Scientist: The target is chorismate mutase from Variovorax: MQPPSSFYALDSRTVSASPDQALARLNALHDQLDGIDERLLHALRQRLDCSTRIGLHKRKHGMSLLEPWRMDRVQRLASAFAADHGIHGGFLQALYSLIIDEACRLELEVMKTSCDSGSK

The starting design is a 76-residue minibinder: DVEQLRRQIQMSKDNFELFMREKEAEIAEAARNASGGEERQAVAEAEEHLRRFREHPERLFAYQDRELAKEERRQQ

Predicted starting complex, target first:
Amino acid sequence: MQPPSSFYALDSRTVSASPDQALARLNALHDQLDGIDERLLHALRQRLDCSTRIGLHKRKHGMSLLEPWRMDRVQRLASAFAADHGIHGGFLQALYSLIIDEACRLELEVMKTSCDSGSK
Amino acid sequence: DVEQLRRQIQMSKDNFELFMREKEAEIAEAARNASGGEERQAVAEAEEHLRRFREHPERLFAYQDRELAKEERRQQ
């Protein structure tokens, strides 16, 4: 079966049309991605800063270190968001698992500092 | 101090056990009330979700126990 004539015309037009315009559009998309990445990284930093404040609060009041109902809630929110927006659910679950692991590490570091404070 | 850290970790384990009992009871109730294939499938999915979910807090407890043991040795 031979491809239709429009197939060849499309190939020729794509190759010869506007390489500078194609590059310019690609660069514009990269600029959009850079802006998105900046907002993403700042939101992540803010979330981790909040985890440090939560750790200090837990230390001050002798509270439980892990909050399983919150961990479950966050995972359920991530799964629902993925389903609603066509994002692979396994991806968001893995992402939030990494974020929660780092938050736990930061909270524990705050607790360990309390163990050290009496000797300095 | 190390004693406070030990207590906070134990509180976390106690709360995790309570959470698991609560969720298992919710699933058992839903299973008793399931009246069709769609509801039975939802129960099966909740069971699998809970099974997979528990692995994460258990891994974090293992990490916390190791860090507590390090602090206990340092205090001695």

How does it sit?

Colleague: Its first helix runs along the target's Gly62–Leu66 loop to Trp69. Its second crosses target Met71 and Asp72, then follows the helix bearing Asp101, Cys104 and Leu108. All structures and binding outcomes here are computational estimates, not measurements.

Scientist: What does K23V+F53M do?

Colleague: It is predicted to weaken binding. Binder Phe53 lies against target Pro68, Met71 and Asp72, whereas methionine keeps only Asp72. Binder Val23 also loses lysine's glancing contact with that aspartate, so either edit could be responsible.

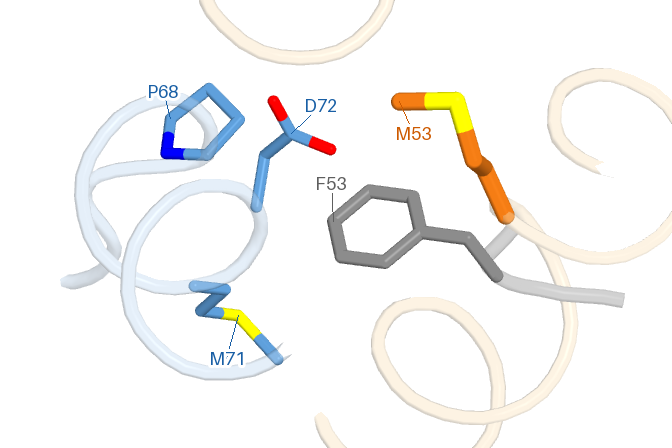
F53M beside target Pro68, Met71 and Asp72, with the old side chain gray, the new one orange and target residues blue. Only one of the repeated predictions is pictured each time, with dashes for its possible hydrogen bonds; the description keeps to bonds found in a majority of the models.

Scientist: And L5R+L60M?

Colleague: Binding is predicted to weaken sharply. Binder Arg5 keeps target Met111 but loses Cys115, while binder Met60 keeps target Leu66 but loses Asp101 and Cys104. Leucine's compact, branched shape may suit these largely nonpolar patches better than longer, more flexible chains.

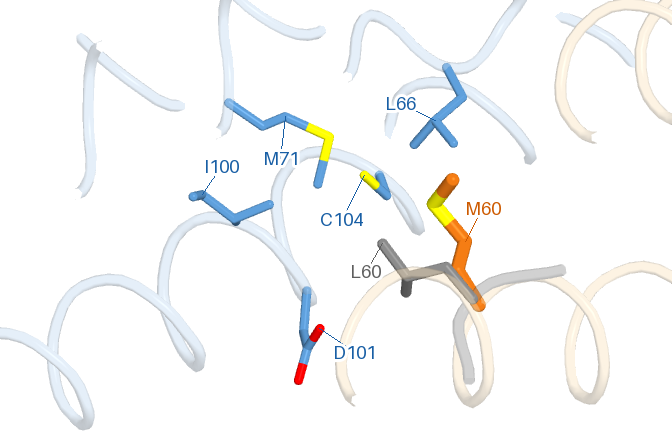
L60M with target Leu66, Asp101 and Cys104.

Scientist: How about F16Q+F53L+Q64F?

Colleague: Predicted binding is essentially unchanged, so the starting design remains the parent. Binder Phe64 settles against target Leu65, Leu66, Cys104 and Leu108, which glutamine only grazes, but binder Leu53 loses target Pro68 and Met71. Gain and loss may cancel. Binder position 16 stays peripheral.

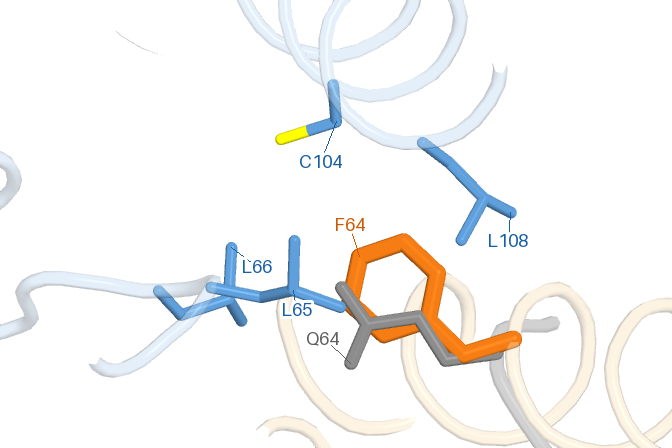
Q64F among target Leu65, Leu66, Cys104 and Leu108.

Scientist: What comes of M11I+F19K+K23R?

Colleague: This design is predicted to weaken binding. Binder Ile11 loses target Met63, and binder Lys19 retains only Trp69 of the target patch that phenylalanine covers. Binder Arg23 reaches that tryptophan too, but sits near target Arg76, where like charges may repel.

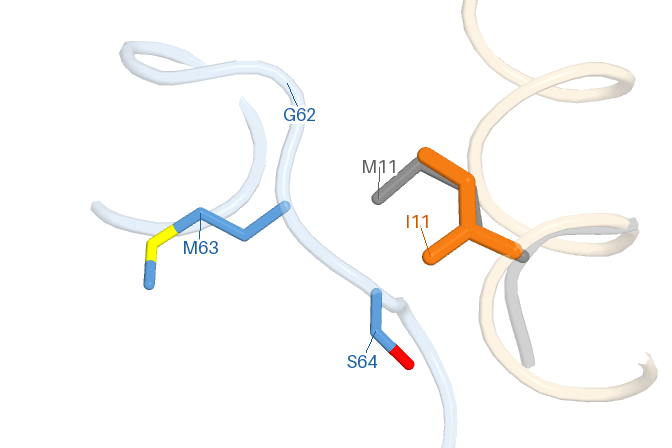
M11I beside target Gly62, Met63 and Ser64.

Scientist: And L5Y+R59H?

Colleague: The pair is predicted to weaken binding greatly. In the parent, binder Leu5 touches target Met111 and Cys115, and binder Arg59 forms a salt bridge with target Asp101. Tyrosine adds bulk and histidine is mostly uncharged, but the design cannot be placed reliably, so its contacts are unknown.

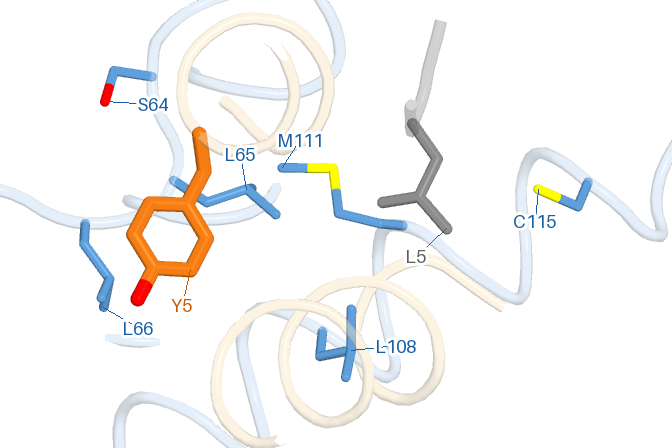
L5Y laid onto the parent's pose, near target Leu108, Met111 and Cys115.

Scientist: What about N15D+H49Y?

Colleague: It is predicted to strengthen binding and becomes the parent. Binder Asp15 keeps the hydrogen bond to target Ser64 and the contact with Trp69, and adds Pro68. A carboxylate may accept that bond better than an amide. Binder Tyr49, like histidine, hydrogen-bonds to target Asp72 and leans on Arg76. Binder Tyr63 and Gln64 also gain target Cys104. Neither edit can be credited alone.

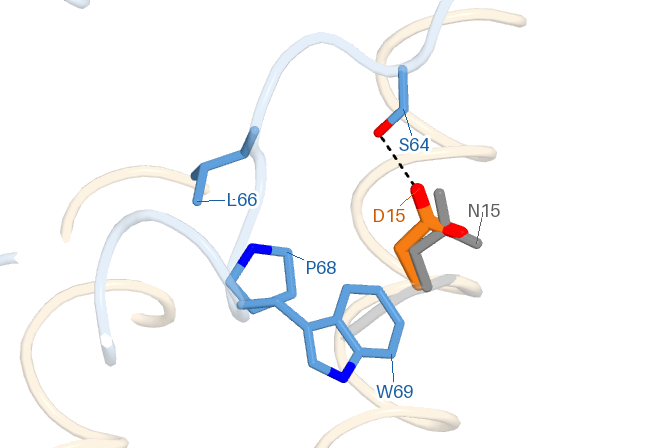
N15D with target Ser64, Pro68 and Trp69.

Scientist: How does L5V+Q75Y fare?

Colleague: Binding is predicted to weaken. In this parent, binder Leu5 spans target Leu108, Met111 and Cys115, while the shorter valine reaches only Met111. Binder Tyr75 also gives up glutamine's hydrogen bond to the backbone of target Cys115.

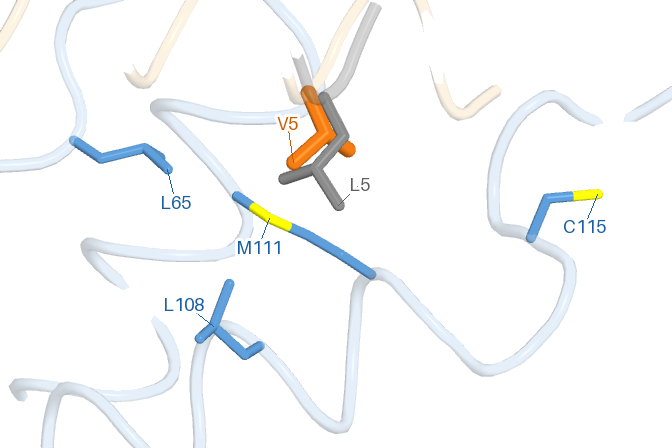
L5V near target Leu108, Met111 and Cys115.

Scientist: And D1M+Q75M?

Colleague: Predicted binding holds level, and the parent stays. Binder Met1 makes fuller contact with target Cys115 than aspartate does, while binder Met75 loses the hydrogen bond to that residue, possibly an even trade.

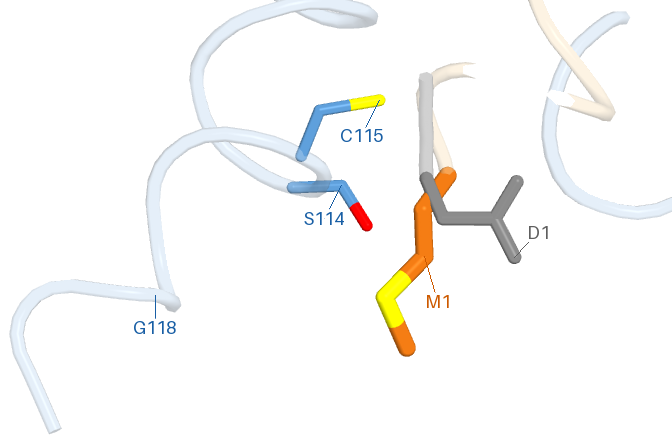
D1M beside target Ser114 and Cys115.

Scientist: What does V2L+L60F do?

Colleague: It is predicted to weaken binding severely, and no dependable bound arrangement emerges. The parent's Val2 touches target Cys115, and its Leu60 nestles among target Leu66, Met71, Asp101 and Cys104. A rigid ring might crowd that site, though V2L could contribute too.

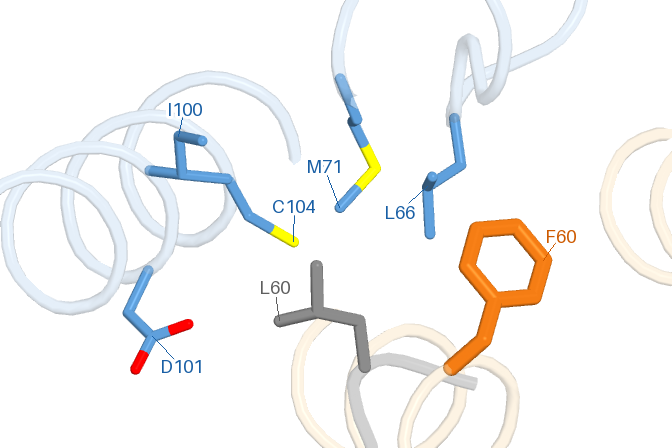
L60F laid onto the parent's pose, among target Leu66, Met71, Asp101 and Cys104.

Scientist: And L18I+P57M?

Colleague: These edits are predicted to strengthen binding, and both carry forward. Binder Pro57 touches only target Met71, whereas methionine also reaches Leu66 and Pro68. Binder Ile18 keeps leucine's contact with target Trp69. The wider nonpolar coverage plausibly helps, even though binder Arg59 loses its salt bridge to target Asp101.

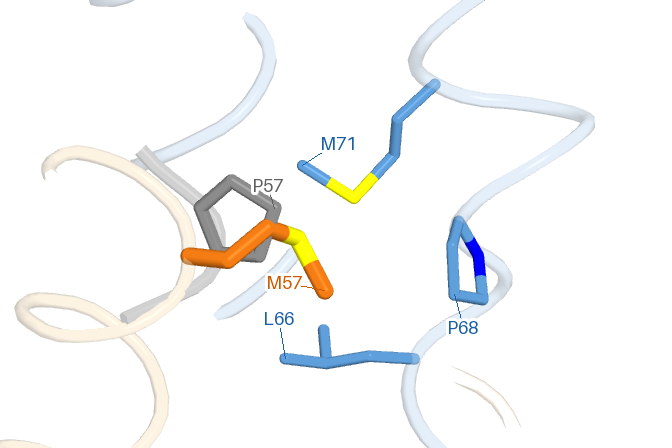
P57M with target Leu66, Pro68 and Met71.

Scientist: What about L5M+F19L?

Colleague: Together they are predicted to weaken binding. Binder Met5 loses target Leu108, binder Leu19 loses target Asp72, and binder Glu22 no longer hydrogen-bonds to target Trp69. Both replacements remain hydrophobic, which suggests that shape matters too.

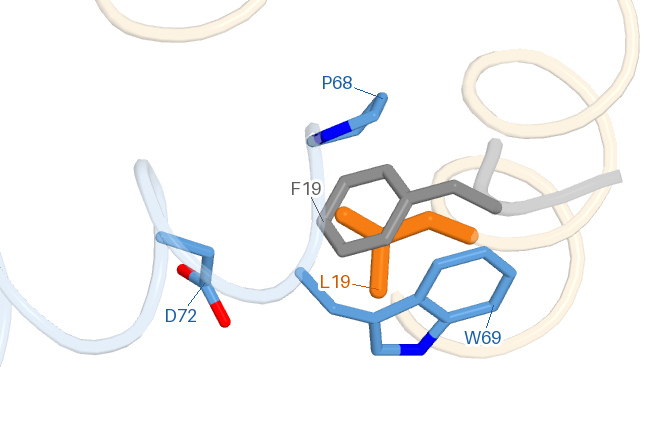
F19L beside target Pro68, Trp69 and Asp72.

Scientist: How about Q4I+F53W?

Colleague: Binding is predicted to weaken markedly. Binder Ile4 cannot make glutamine's side-chain hydrogen bond to the backbone of target Arg59. Binder Trp53 keeps target Pro68 and Met71 but loses Asp72. Nearby, binder Met57 loses target Pro68, perhaps displaced by the larger ring.

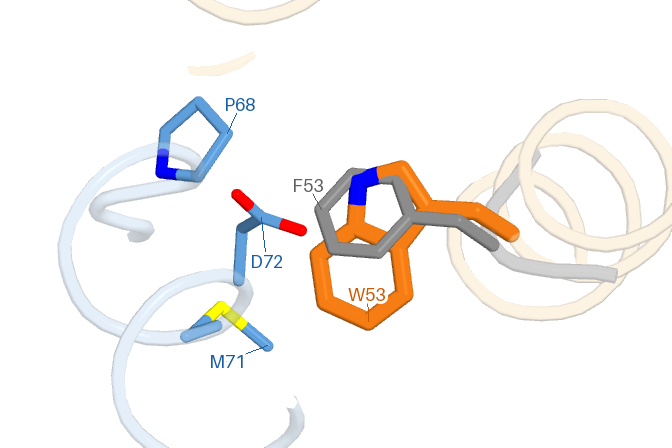
F53W with target Pro68, Met71 and Asp72.

Scientist: And S12G+R54K+F61L?

Colleague: This design is predicted to strengthen binding and becomes the parent. Binder Gly12 keeps a backbone hydrogen bond to target Ser64 but sheds serine's side-chain bonds to target Ser64, Leu65 and Leu66. Binder Leu61 touches target Leu66 as phenylalanine does, and binder position 54 has no lasting contact either way. Binder Tyr49 regains target Arg76, but the contacts don't explain the improvement.

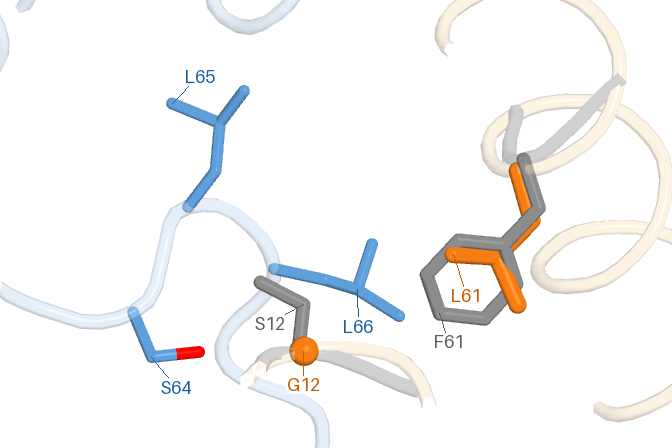
S12G and F61L beside target Ser64, Leu65 and Leu66.

Scientist: What comes of Q8K+Q64H+E67D?

Colleague: It is predicted to weaken binding substantially. Binder Lys8 stays against the loop but loses glutamine's hydrogen bonds to the backbone of target Lys58 and Met63, and binder Gln4 loses its bond too. Binder His64 loses target Cys104, while binder Asp67 preserves the salt bridge to target Lys112. The broken hydrogen bonds are one plausible cause.

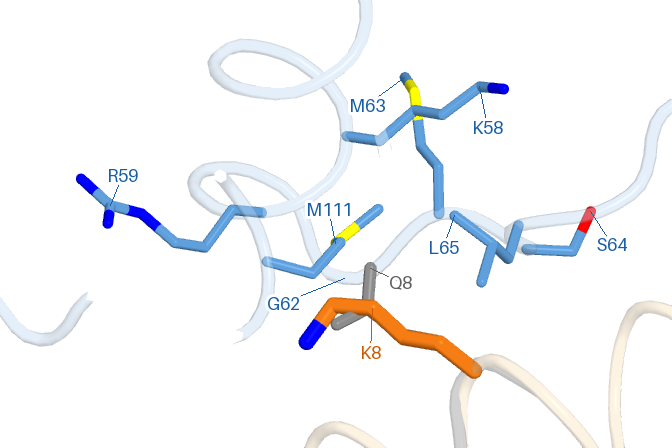
Q8K near target Lys58, Gly62, Met63 and Met111.

Scientist: And F19I+F53L?

Colleague: Little change in binding is predicted, so neither is kept. Binder Ile19 loses target Asp72, and binder Leu53 loses target Pro68 and Met71. A salt bridge from binder Lys23 to target Asp72 appears, as in the earlier F53L design, and may compensate. Neither ring seems indispensable.

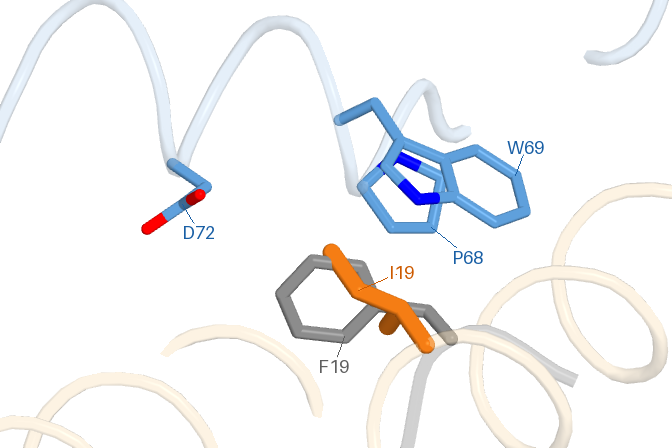
F19I with target Pro68, Trp69 and Asp72.

Scientist: What does V2A+D15P+E22F do?

Colleague: The combination is predicted to weaken binding. Binder Ala2 lets go of target Cys115, binder Pro15 loses target Ser64 and Trp69, and binder Phe22 replaces a hydrogen bond to that tryptophan with nonpolar contact. Proline, lacking a backbone NH, may also disturb the helix.

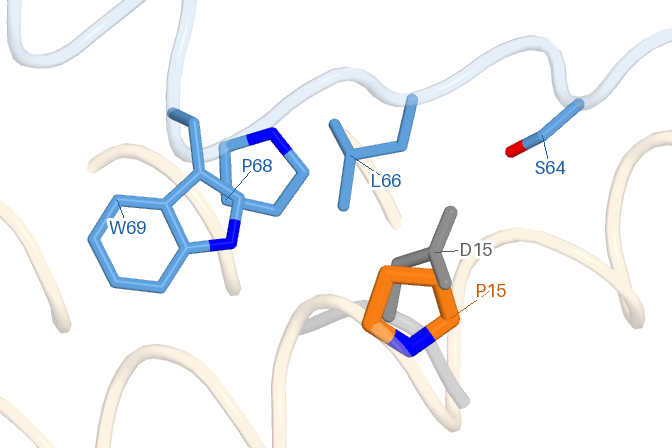
D15P beside target Ser64, Pro68 and Trp69.

Scientist: How about F19P+K23I+M57F?

Colleague: Binding is predicted to weaken steeply. Binder Phe57 adds target Pro68 and binder Ile23 gains target Trp69, but binder Pro19 loses target Pro68 and Asp72. Binder Asp15 and Ile18 also leave the tryptophan, and Asp15 loses its bond to target Ser64, suggesting that proline distorts this stretch of helix.

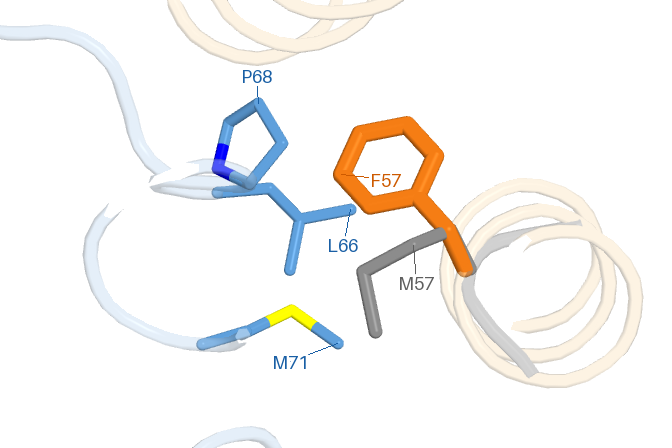
M57F with target Leu66, Pro68 and Met71.

Scientist: Which design is best overall?

Colleague: The one carrying S12G+N15D+L18I+H49Y+R54K+P57M+F61L. Its interface is confidently modelled, and its predicted binding is far stronger than the starting design's. Its sequence is: DVEQLRRQIQMGKDDFEIFMREKEAEIAEAARNASGGEERQAVAEAEEYLRRFKEHMERLLAYQDRELAKEERRQQ

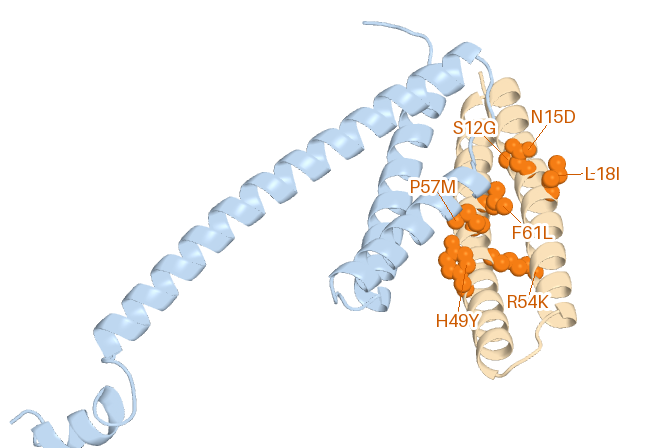
The final complex, with the target pale blue, the binder pale orange and side chains that differ from the start as orange spheres.

Scientist: What does this target want from a binder?

Colleague: The edits come in groups, so single-position preferences are inferences. On the binder's first helix, the predictions favor glutamines at 4 and 8 to hydrogen-bond with the target backbone, leucine at 5 against target Leu108 and Met111, and aspartate at 15 for target Ser64. Glycine suits binder position 12 beside the loop, with hydrophobic side chains at 18 and 19 against target Trp69.

On the second helix, they favor binder Phe53, Met57, Leu60 and Leu61 over the nonpolar surface of target Leu66, Pro68 and Met71. Around that core, binder Tyr49, His56 and Glu67 supply polar partners for target Asp72, Asp101 and Lys112, respectively.

They disfavor replacing binder Leu5 or Leu60, giving up either glutamine at 4 or 8, and putting proline at 15 or 19. At binder position 53, leucine appears tolerable, while designs with methionine or tryptophan fare worse, so match the shape of each patch before adding bulk.